Side-chain chemistry in a minibinder against a DinB-like protein

This site on a DinB-like domain-containing protein from Bacillales poses a problem of mixed chemistry. Nonpolar side chains lie among histidines, amides and charges of both signs, spread over helices, strands and loops, and a binder has to make up for the water it displaces from the polar groups.

Target sequence: MSHTKIDIRHYLAIYEQLKQAIEGLTEDELRWKEAPEKWSVTEVLSHLADHNLVVSFRIREILSGSTARLPGFSQDAWVSNTKANEGSVAEILRVYQALLSYNSELFGRLSEDDWQKSGVQVNGKTVRLADVVQAFIDHVQLHLAQIDRIKQALAEDK

Starting minibinder, 89 residues: SKERLLMILDDMGAQAKADVAERLARERGPRGSERLRRLSREVRRAVERFQRAARRRARRGLDDPEARAEQERAYEEVLRRFREFLGSL

Co-folded model of the target and the binder:
Amino acid sequence: MSHTKIDIRHYLAIYEQLKQAIEGLTEDELRWKEAPEKWSVTEVLSHLADHNLVVSFRIREILSGSTARLPGFSQDAWVSNTKANEGSVAEILRVYQALLSYNSELFGRLSEDDWQKSGVQVNGKTVRLADVVQAFIDHVQLHLAQIDRIKQALAEDK
Amino acid sequence: SKERLLMILDDMGAQAKADVAERLARERGPRGSERLRRLSREVRRAVERFQRAARRRARRGLDDPEARAEQERAYEEVLRRFREFLGSL
Repeated sequence: MSHTKIDIRHYLAIYEQLKQAIEGLTEDELRWKEAPEKWSVTEVLSHLADHNLVVSFRIREILSGSTARLPGFSQDAWVSNTKANEGSVAEILRVYQALLSYNSELFGRLSEDDWQKSGVQVNGKTVRLADVVQAFIDHVQLHLAQIDRIKQALAEDK
Repeated sequence: SKERLLMILDDMGAQAKADVAERLARERGPRGSERLRRLSREVRRAVERFQRAARRRARRGLDDPEARAEQERAYEEVLRRFREFLGSL
């Protein structure tokens, strides 16, 4: 309950954090790959949008009372098979912001009972809506750190 | 919570899955986690095979159907091994 209030402010801050993390990078720098098996900044951002789509679905499944298992996704296959490194960072960020906005409006309508609603993960474990939203925030923070490591590697390559 | 941590990890890419499986196996202590250590090593090996497949696909081209199929098979093995590890926690 109380951690949800703190988490929602962190949720609203994500978009600005992502914009700041990539500020000043050229298209070539956004697409730069340290090694073929490592993601570029563009690919990390595409994965974050993929994740936001999946989590947005999970949120609504829980609120609807669905008993279906919450979906997973094949992160690396989604990135490679959609050719994510050829994508537009501007379009990725536009979609990402729209999903954050749409979800944050939804969160403002939820009661404490709604935050306690639960679903069943792919692995069979139960998870509450509050935990789903906090996991989304924590996941993004891990990828912000990943973006920083890519930028460090790029700087060292120059 | 444990359920939140597992959700974060399940959503991470293959490399992160291997790194975290190894860390969790170490934190369980030497004797009480030998099964987890073995399973975490299997996750690492599957990820290494996936990474080799990714490098081969990059050399042959993203649209090369044999390289794509090899990478997809290797990724499915990562998922299978990681789910086995999670089920043993």

Nothing here is measured in a lab; the structures are predicted, and each effect is judged from the computed interface. Every candidate is made by mutating the binder that is the running best, and replaces it only if predicted binding improves.

1. D19E, in helix 2, leaves predicted binding essentially unchanged. Neither acid makes a lasting contact with the target, so the extra methylene probably has nothing to act on. The starting design remains the running best.

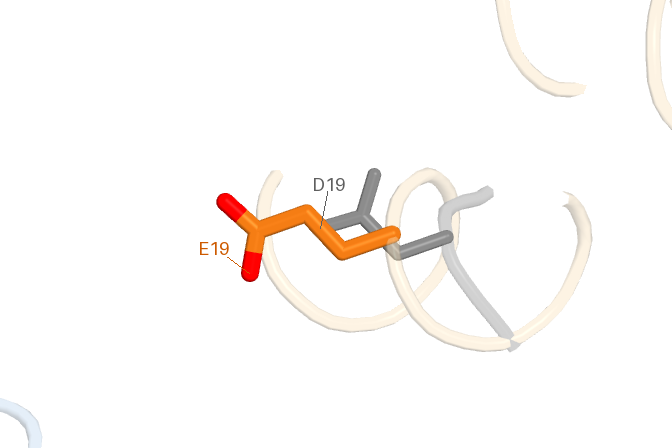
D19E is shown with the old side chain in gray and the new in orange; target residues, blue in these close-ups, are here too distant to draw. Here and below, any dashes link polar atoms that lie close in one sampled model; some don't hold up in repeat predictions, and the text doesn't count them.

2. I8V, A14E and L36A, in helices 1, 2 and 3 respectively, together reduce predicted binding. The smaller V8 still lies against target A135, D138 and H139, and position 36 stays off the interface. E14 hydrogen-bonds to target D76 but also brings two negative charges together, and the pose shifts. Repulsion and thinner packing are both plausible causes.

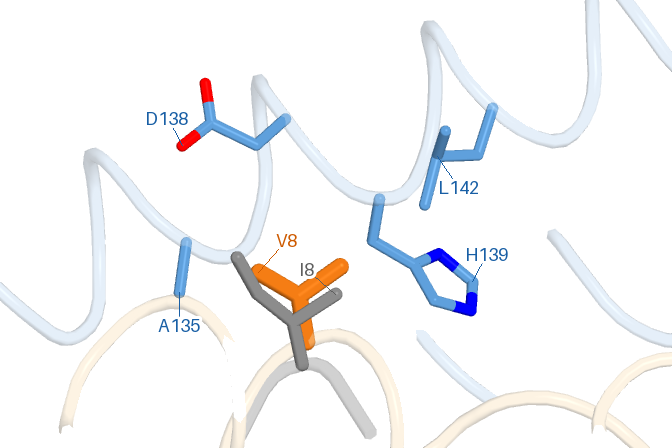
I8V is shown with target A135, D138, H139 and L142.

3. Q51A, in helix 3, improves predicted binding and is carried forward. Alanine rests against target E37 just as glutamine does, so the contacts do not explain the gain. Alanine's preference for helices may contribute.

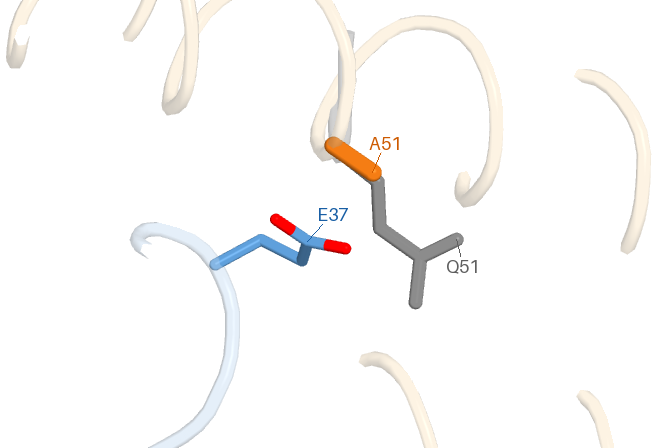
Q51A is shown beside target E37.

4. With R4N, in helix 1, predicted binding is reduced. Arginine forms a salt bridge with target D131 and lies along target Q134 and A135, whereas asparagine only grazes D131 and A135. The position seems to benefit from length and positive charge.

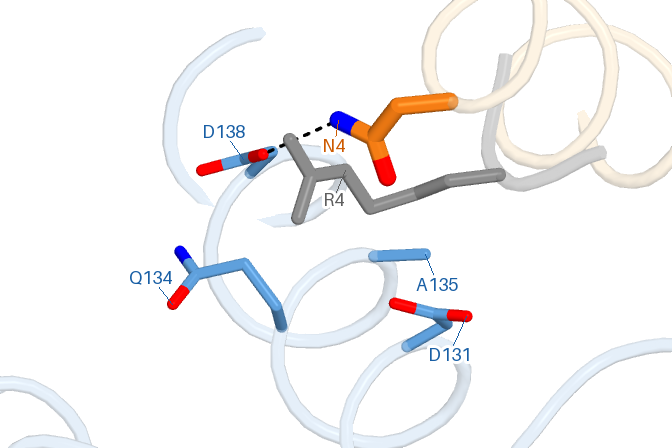
R4N is shown with target D131, Q134, A135 and D138.

5. D11E, also in helix 1, reduces predicted binding. Glutamate keeps the hydrogen bond to target H51 and the salt bridge to target R58, but loses contact with target F73. Binder E3 and M7 also let go of target Q121, suggesting that the helix must adjust to fit the longer acid.

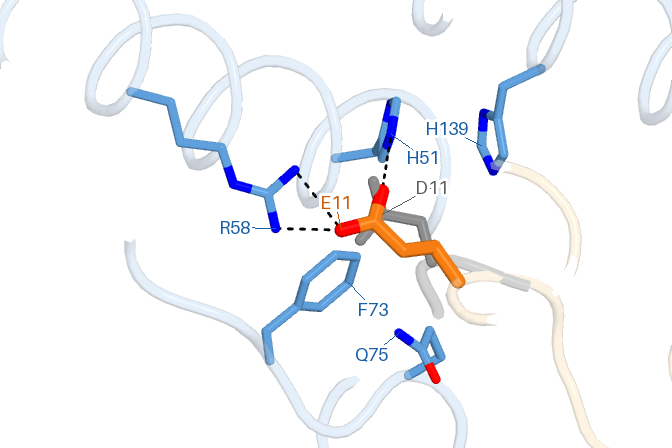
D11E is shown among target H51, R58, F73, Q75 and H139.

6. L6A in helix 1, R57M in helix 3 and Y75L in helix 4 improve predicted binding, and all three join the running best. Position 6 only skims the target either way, while M57 gives up arginine's hydrogen bonds to target S80 and N81. L75 stays against target D76 and A77 without tyrosine's hydrogen bonds, and binder Q71 now bonds to target S80. The lost polar contacts may have barely repaid the cost of shedding water, but no single mutation can take the credit.

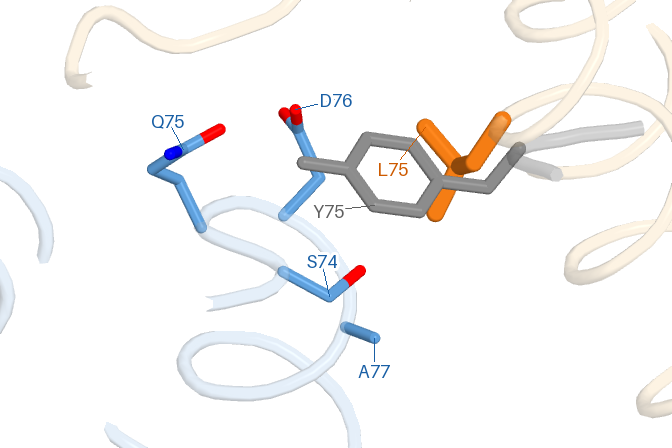
Y75L is shown with target S74, Q75, D76 and A77.

7. A14E on its own greatly reduces predicted binding. Alanine's backbone hydrogen-bonds to target D76; glutamate keeps that bond but sets its carboxylate near the target's. The pose shifts, and binder M12, K17 and F50 lose their contacts with target H139, Q75 and D76 respectively. Either charge or bulk could be responsible.

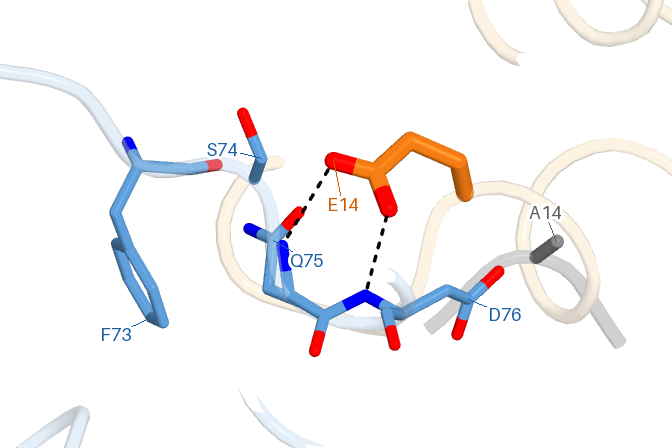
A14E is shown with target F73, S74, Q75 and D76.

8. For M7K, in helix 1, predicted binding is sharply reduced. Methionine nestles among target Q121, V127, V132 and A135, a largely nonpolar patch. Lysine leaves that patch and lies against target R58, probably exchanging useful burial for repulsion between positive charges.

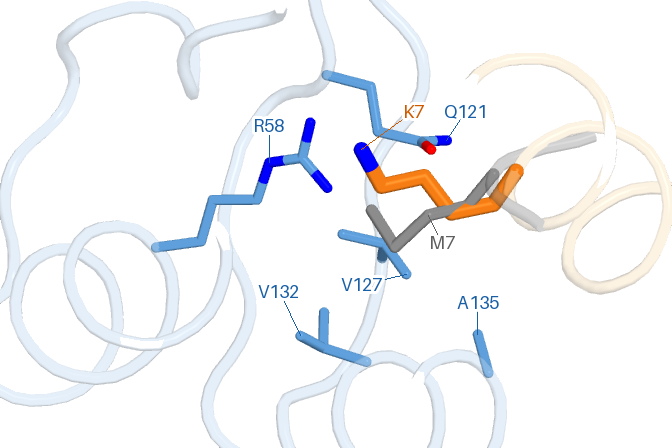
M7K is shown with target R58, Q121, V127, V132 and A135.

9. Combining D10E, A51L and Q71E, in helices 1, 3 and 4, greatly reduces predicted binding. E10 retains the backbone hydrogen bond to target Q75, and L51 still meets target E37. However, E71 loses the bond to target S80, and binder A54 and A58 come away from target E37 and P36. Leucine may prop helix 3 off that loop, though its effect cannot be separated from the others.

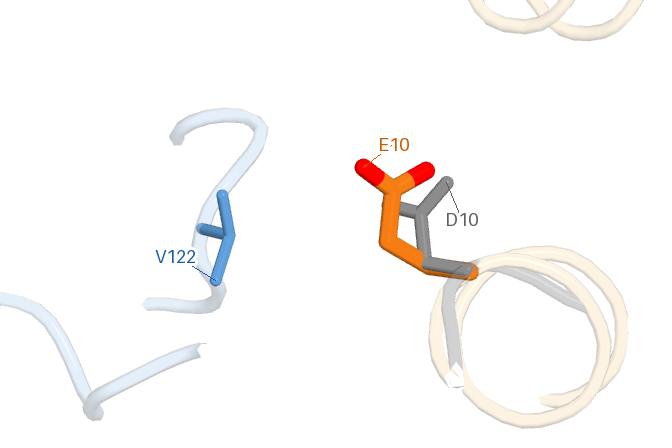
D10E is shown near target V122.

10. G13W, in the loop after helix 1, reduces predicted binding severely. Glycine sits just within reach of target W39, Q75 and D76, while the tryptophan candidate cannot be placed reliably on the target. Presumably the ring has no room, or the turn needs glycine's backbone freedom.

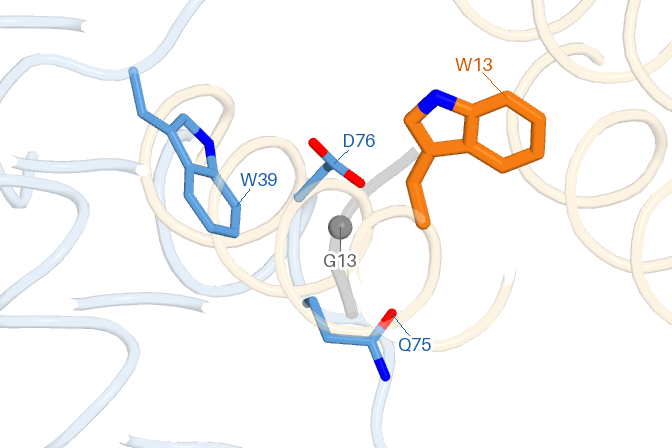
G13W is laid onto the earlier design's pose, with target W39, Q75 and D76.

11. When I8V and A14E are joined by Q15N in helix 2, predicted binding is reduced. V8 loses target D138, E14 only brushes target D76, and N15 gains a hydrogen bond to the backbone of target E37. The pose shifts, pairing binder D19 with target Q146 and binder E22 with target R149. These new contacts may be why the loss is smaller than with A14E alone.

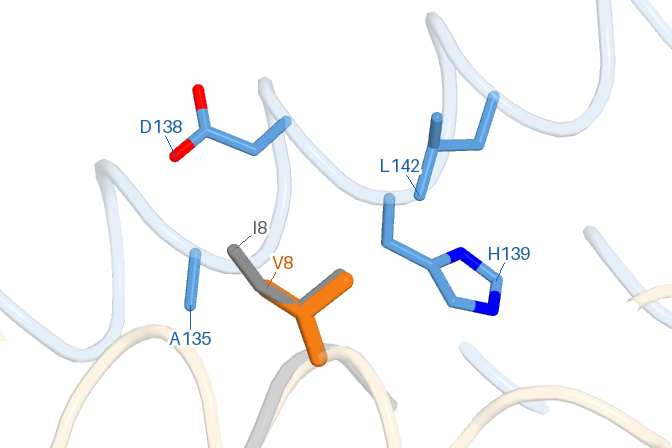
I8V is shown against target A135, D138, H139 and L142.

12. M12H in the first loop, with A51I and M57L in helix 3, greatly reduces predicted binding. In the running best, M12 lies across target H139, L142 and H143, A51 meets target E37, and M57 has no stable partner on the target. The new complex is too uncertain to read, so losing methionine's flexible, nonpolar fit is only one possible cause.

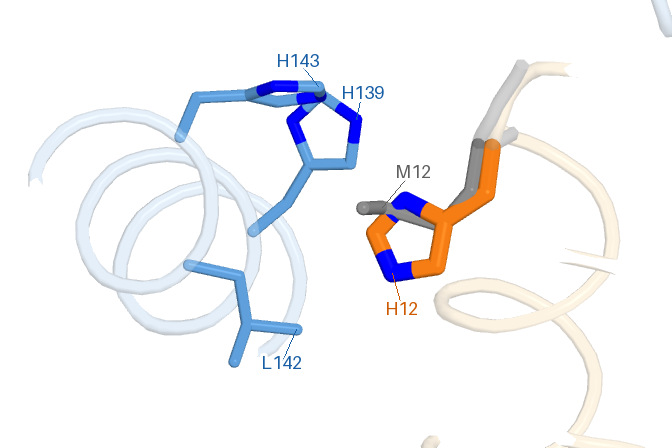
M12H is shown with target H139, L142 and H143.

13. M7E, together with F50A and A54R in helix 3, leaves predicted binding much reduced. E7 hydrogen-bonds to target Q121 but no longer reaches target V132 or A135. A50 loses phenylalanine's contact with target D76, and R54, though touching target P36 and E37, comes near the like charge of target K33. Any of these could hurt.

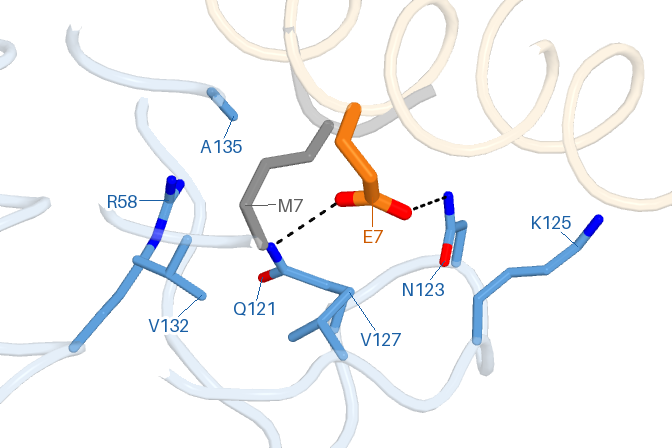
M7E is shown with target residues including R58, Q121, V127, V132 and A135.

14. L62A, in the loop after helix 3, reduces predicted binding. Leucine leans on target K83, which alanine does not reach, and binder Q71 loses its bond to target S80. Lysine's hydrocarbon stem probably offers a useful nonpolar surface.

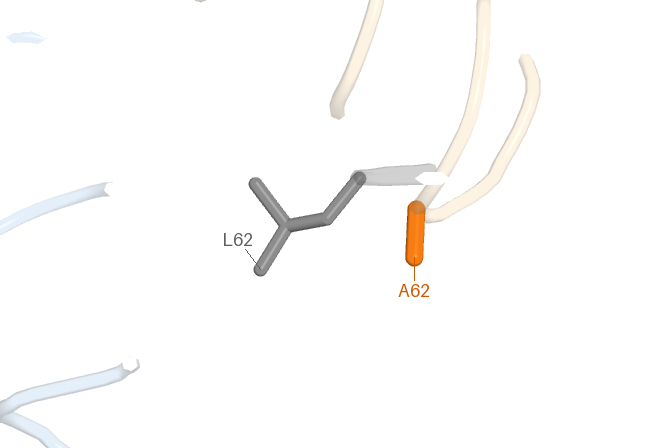
L62A is shown with the old binder laid onto the new pose and no target residue near enough to draw.

15. With M7H and D10N in helix 1 and A58V in helix 3, predicted binding is greatly reduced. H7 bonds to target Q121 but abandons target V127, V132 and A135. N10 keeps the backbone bond to target Q75, while V58 loses target P36. The vacated nonpolar patch echoes M7K, although the blame here may be shared.

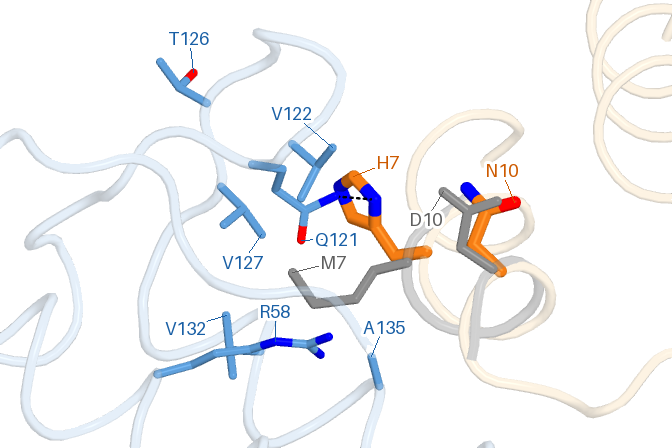
M7H and D10N are shown with target residues including R58, Q121, V122, V127 and V132.

16. D11L sharply reduces predicted binding. Aspartate engages target H47, H51, R58 and F73, whereas leucine holds no lasting contact and the binder adopts a different pose. A hydrocarbon side chain cannot supply the hydrogen bond or salt bridge, which probably help position the whole binder.

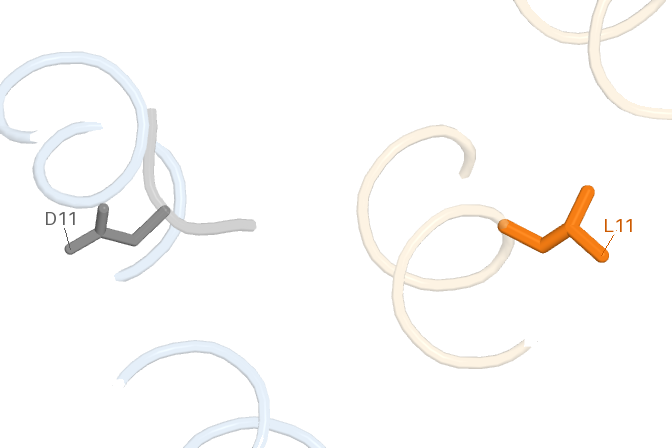
D11L is shown with the old binder laid onto the new pose, where no target residue is within drawing range.

17. R55A in helix 3, with R68Q and L75F in helix 4, reduces predicted binding by a wide margin. A55 loses the salt bridge to target E37, and Q68 the hydrogen bond to target N81. F75 merely grazes target Q75, in place of leucine's contact with target D76 and A77. The individual costs are unresolved.

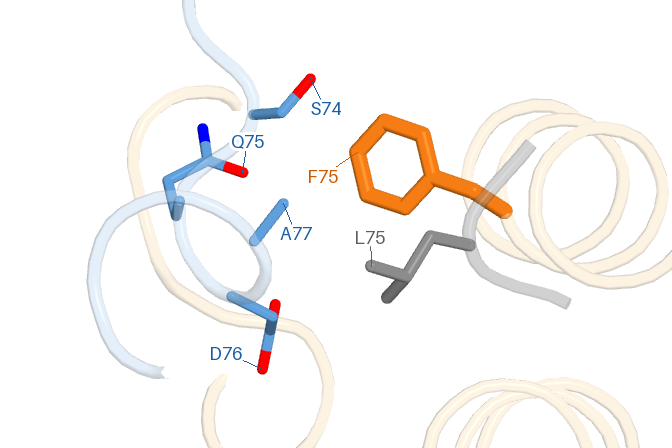
L75F is shown with target S74, Q75, D76 and A77.

18. With A14N, predicted binding is greatly reduced. Asparagine adds a side-chain hydrogen bond to target D76, yet binder E3 and M7 lose target Q121, and binder M12 loses target H139. Since a neutral amide also fares poorly, charge alone seems insufficient to explain this position; bulk fits both asparagine and glutamate.

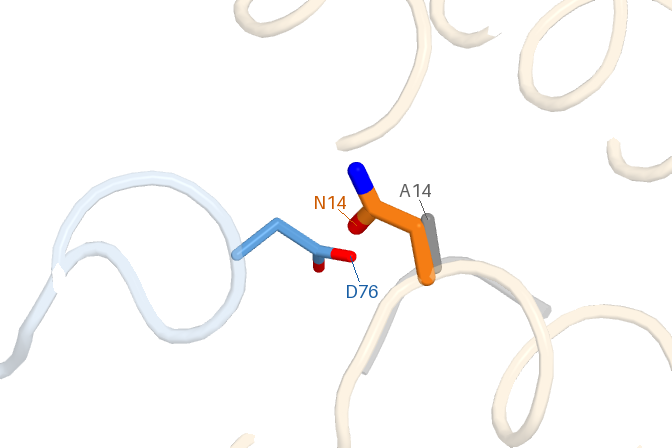
A14N is shown beside target D76.

The overall best is candidate 6, carrying L6A, Q51A, R57M and Y75L. Its interface is confidently modelled, and its predicted binding is greatly improved over the start.

Final sequence: SKERLAMILDDMGAQAKADVAERLARERGPRGSERLRRLSREVRRAVERFARAARRMARRGLDDPEARAEQERALEEVLRRFREFLGSL

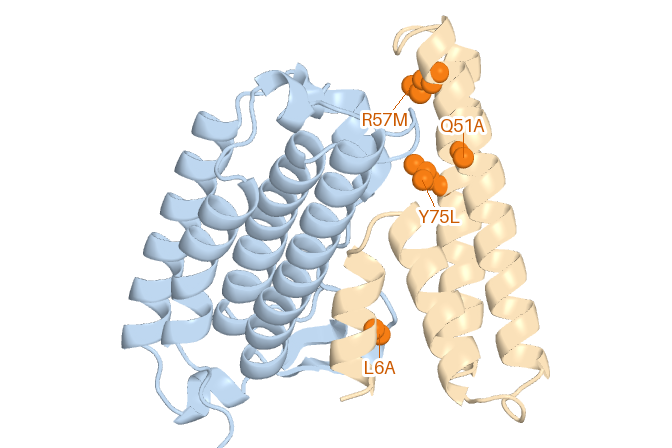
The final complex is shown with the target in pale blue, the binder in pale orange and the side chains that differ from the start as orange spheres.

The predictions favor a binder anchored by helix 1 and the turn after it. They call for a long cation at binder position 4 for target D131, a flexible nonpolar chain at 7 for target V127, V132 and A135, and a short acid at 11 for target H51 and R58. Binder positions 13 and 14 do best small, as glycine and alanine, and leucine at 62 suits target K83.

With less certainty, because the mutations come in groups, the predictions favor methionine at binder position 12 against target H139, L142 and H143, and leucine rather than an aromatic ring at 75. The same caution applies to keeping binder R55, R68 and Q71 for target E37, N81 and S80 respectively. At binder position 51, a single mutation supports alanine over glutamine. The changes to avoid in the binder are charge at 7, a longer or nonpolar side chain at 11, and added bulk at 13 or 14, even where it brings another hydrogen bond.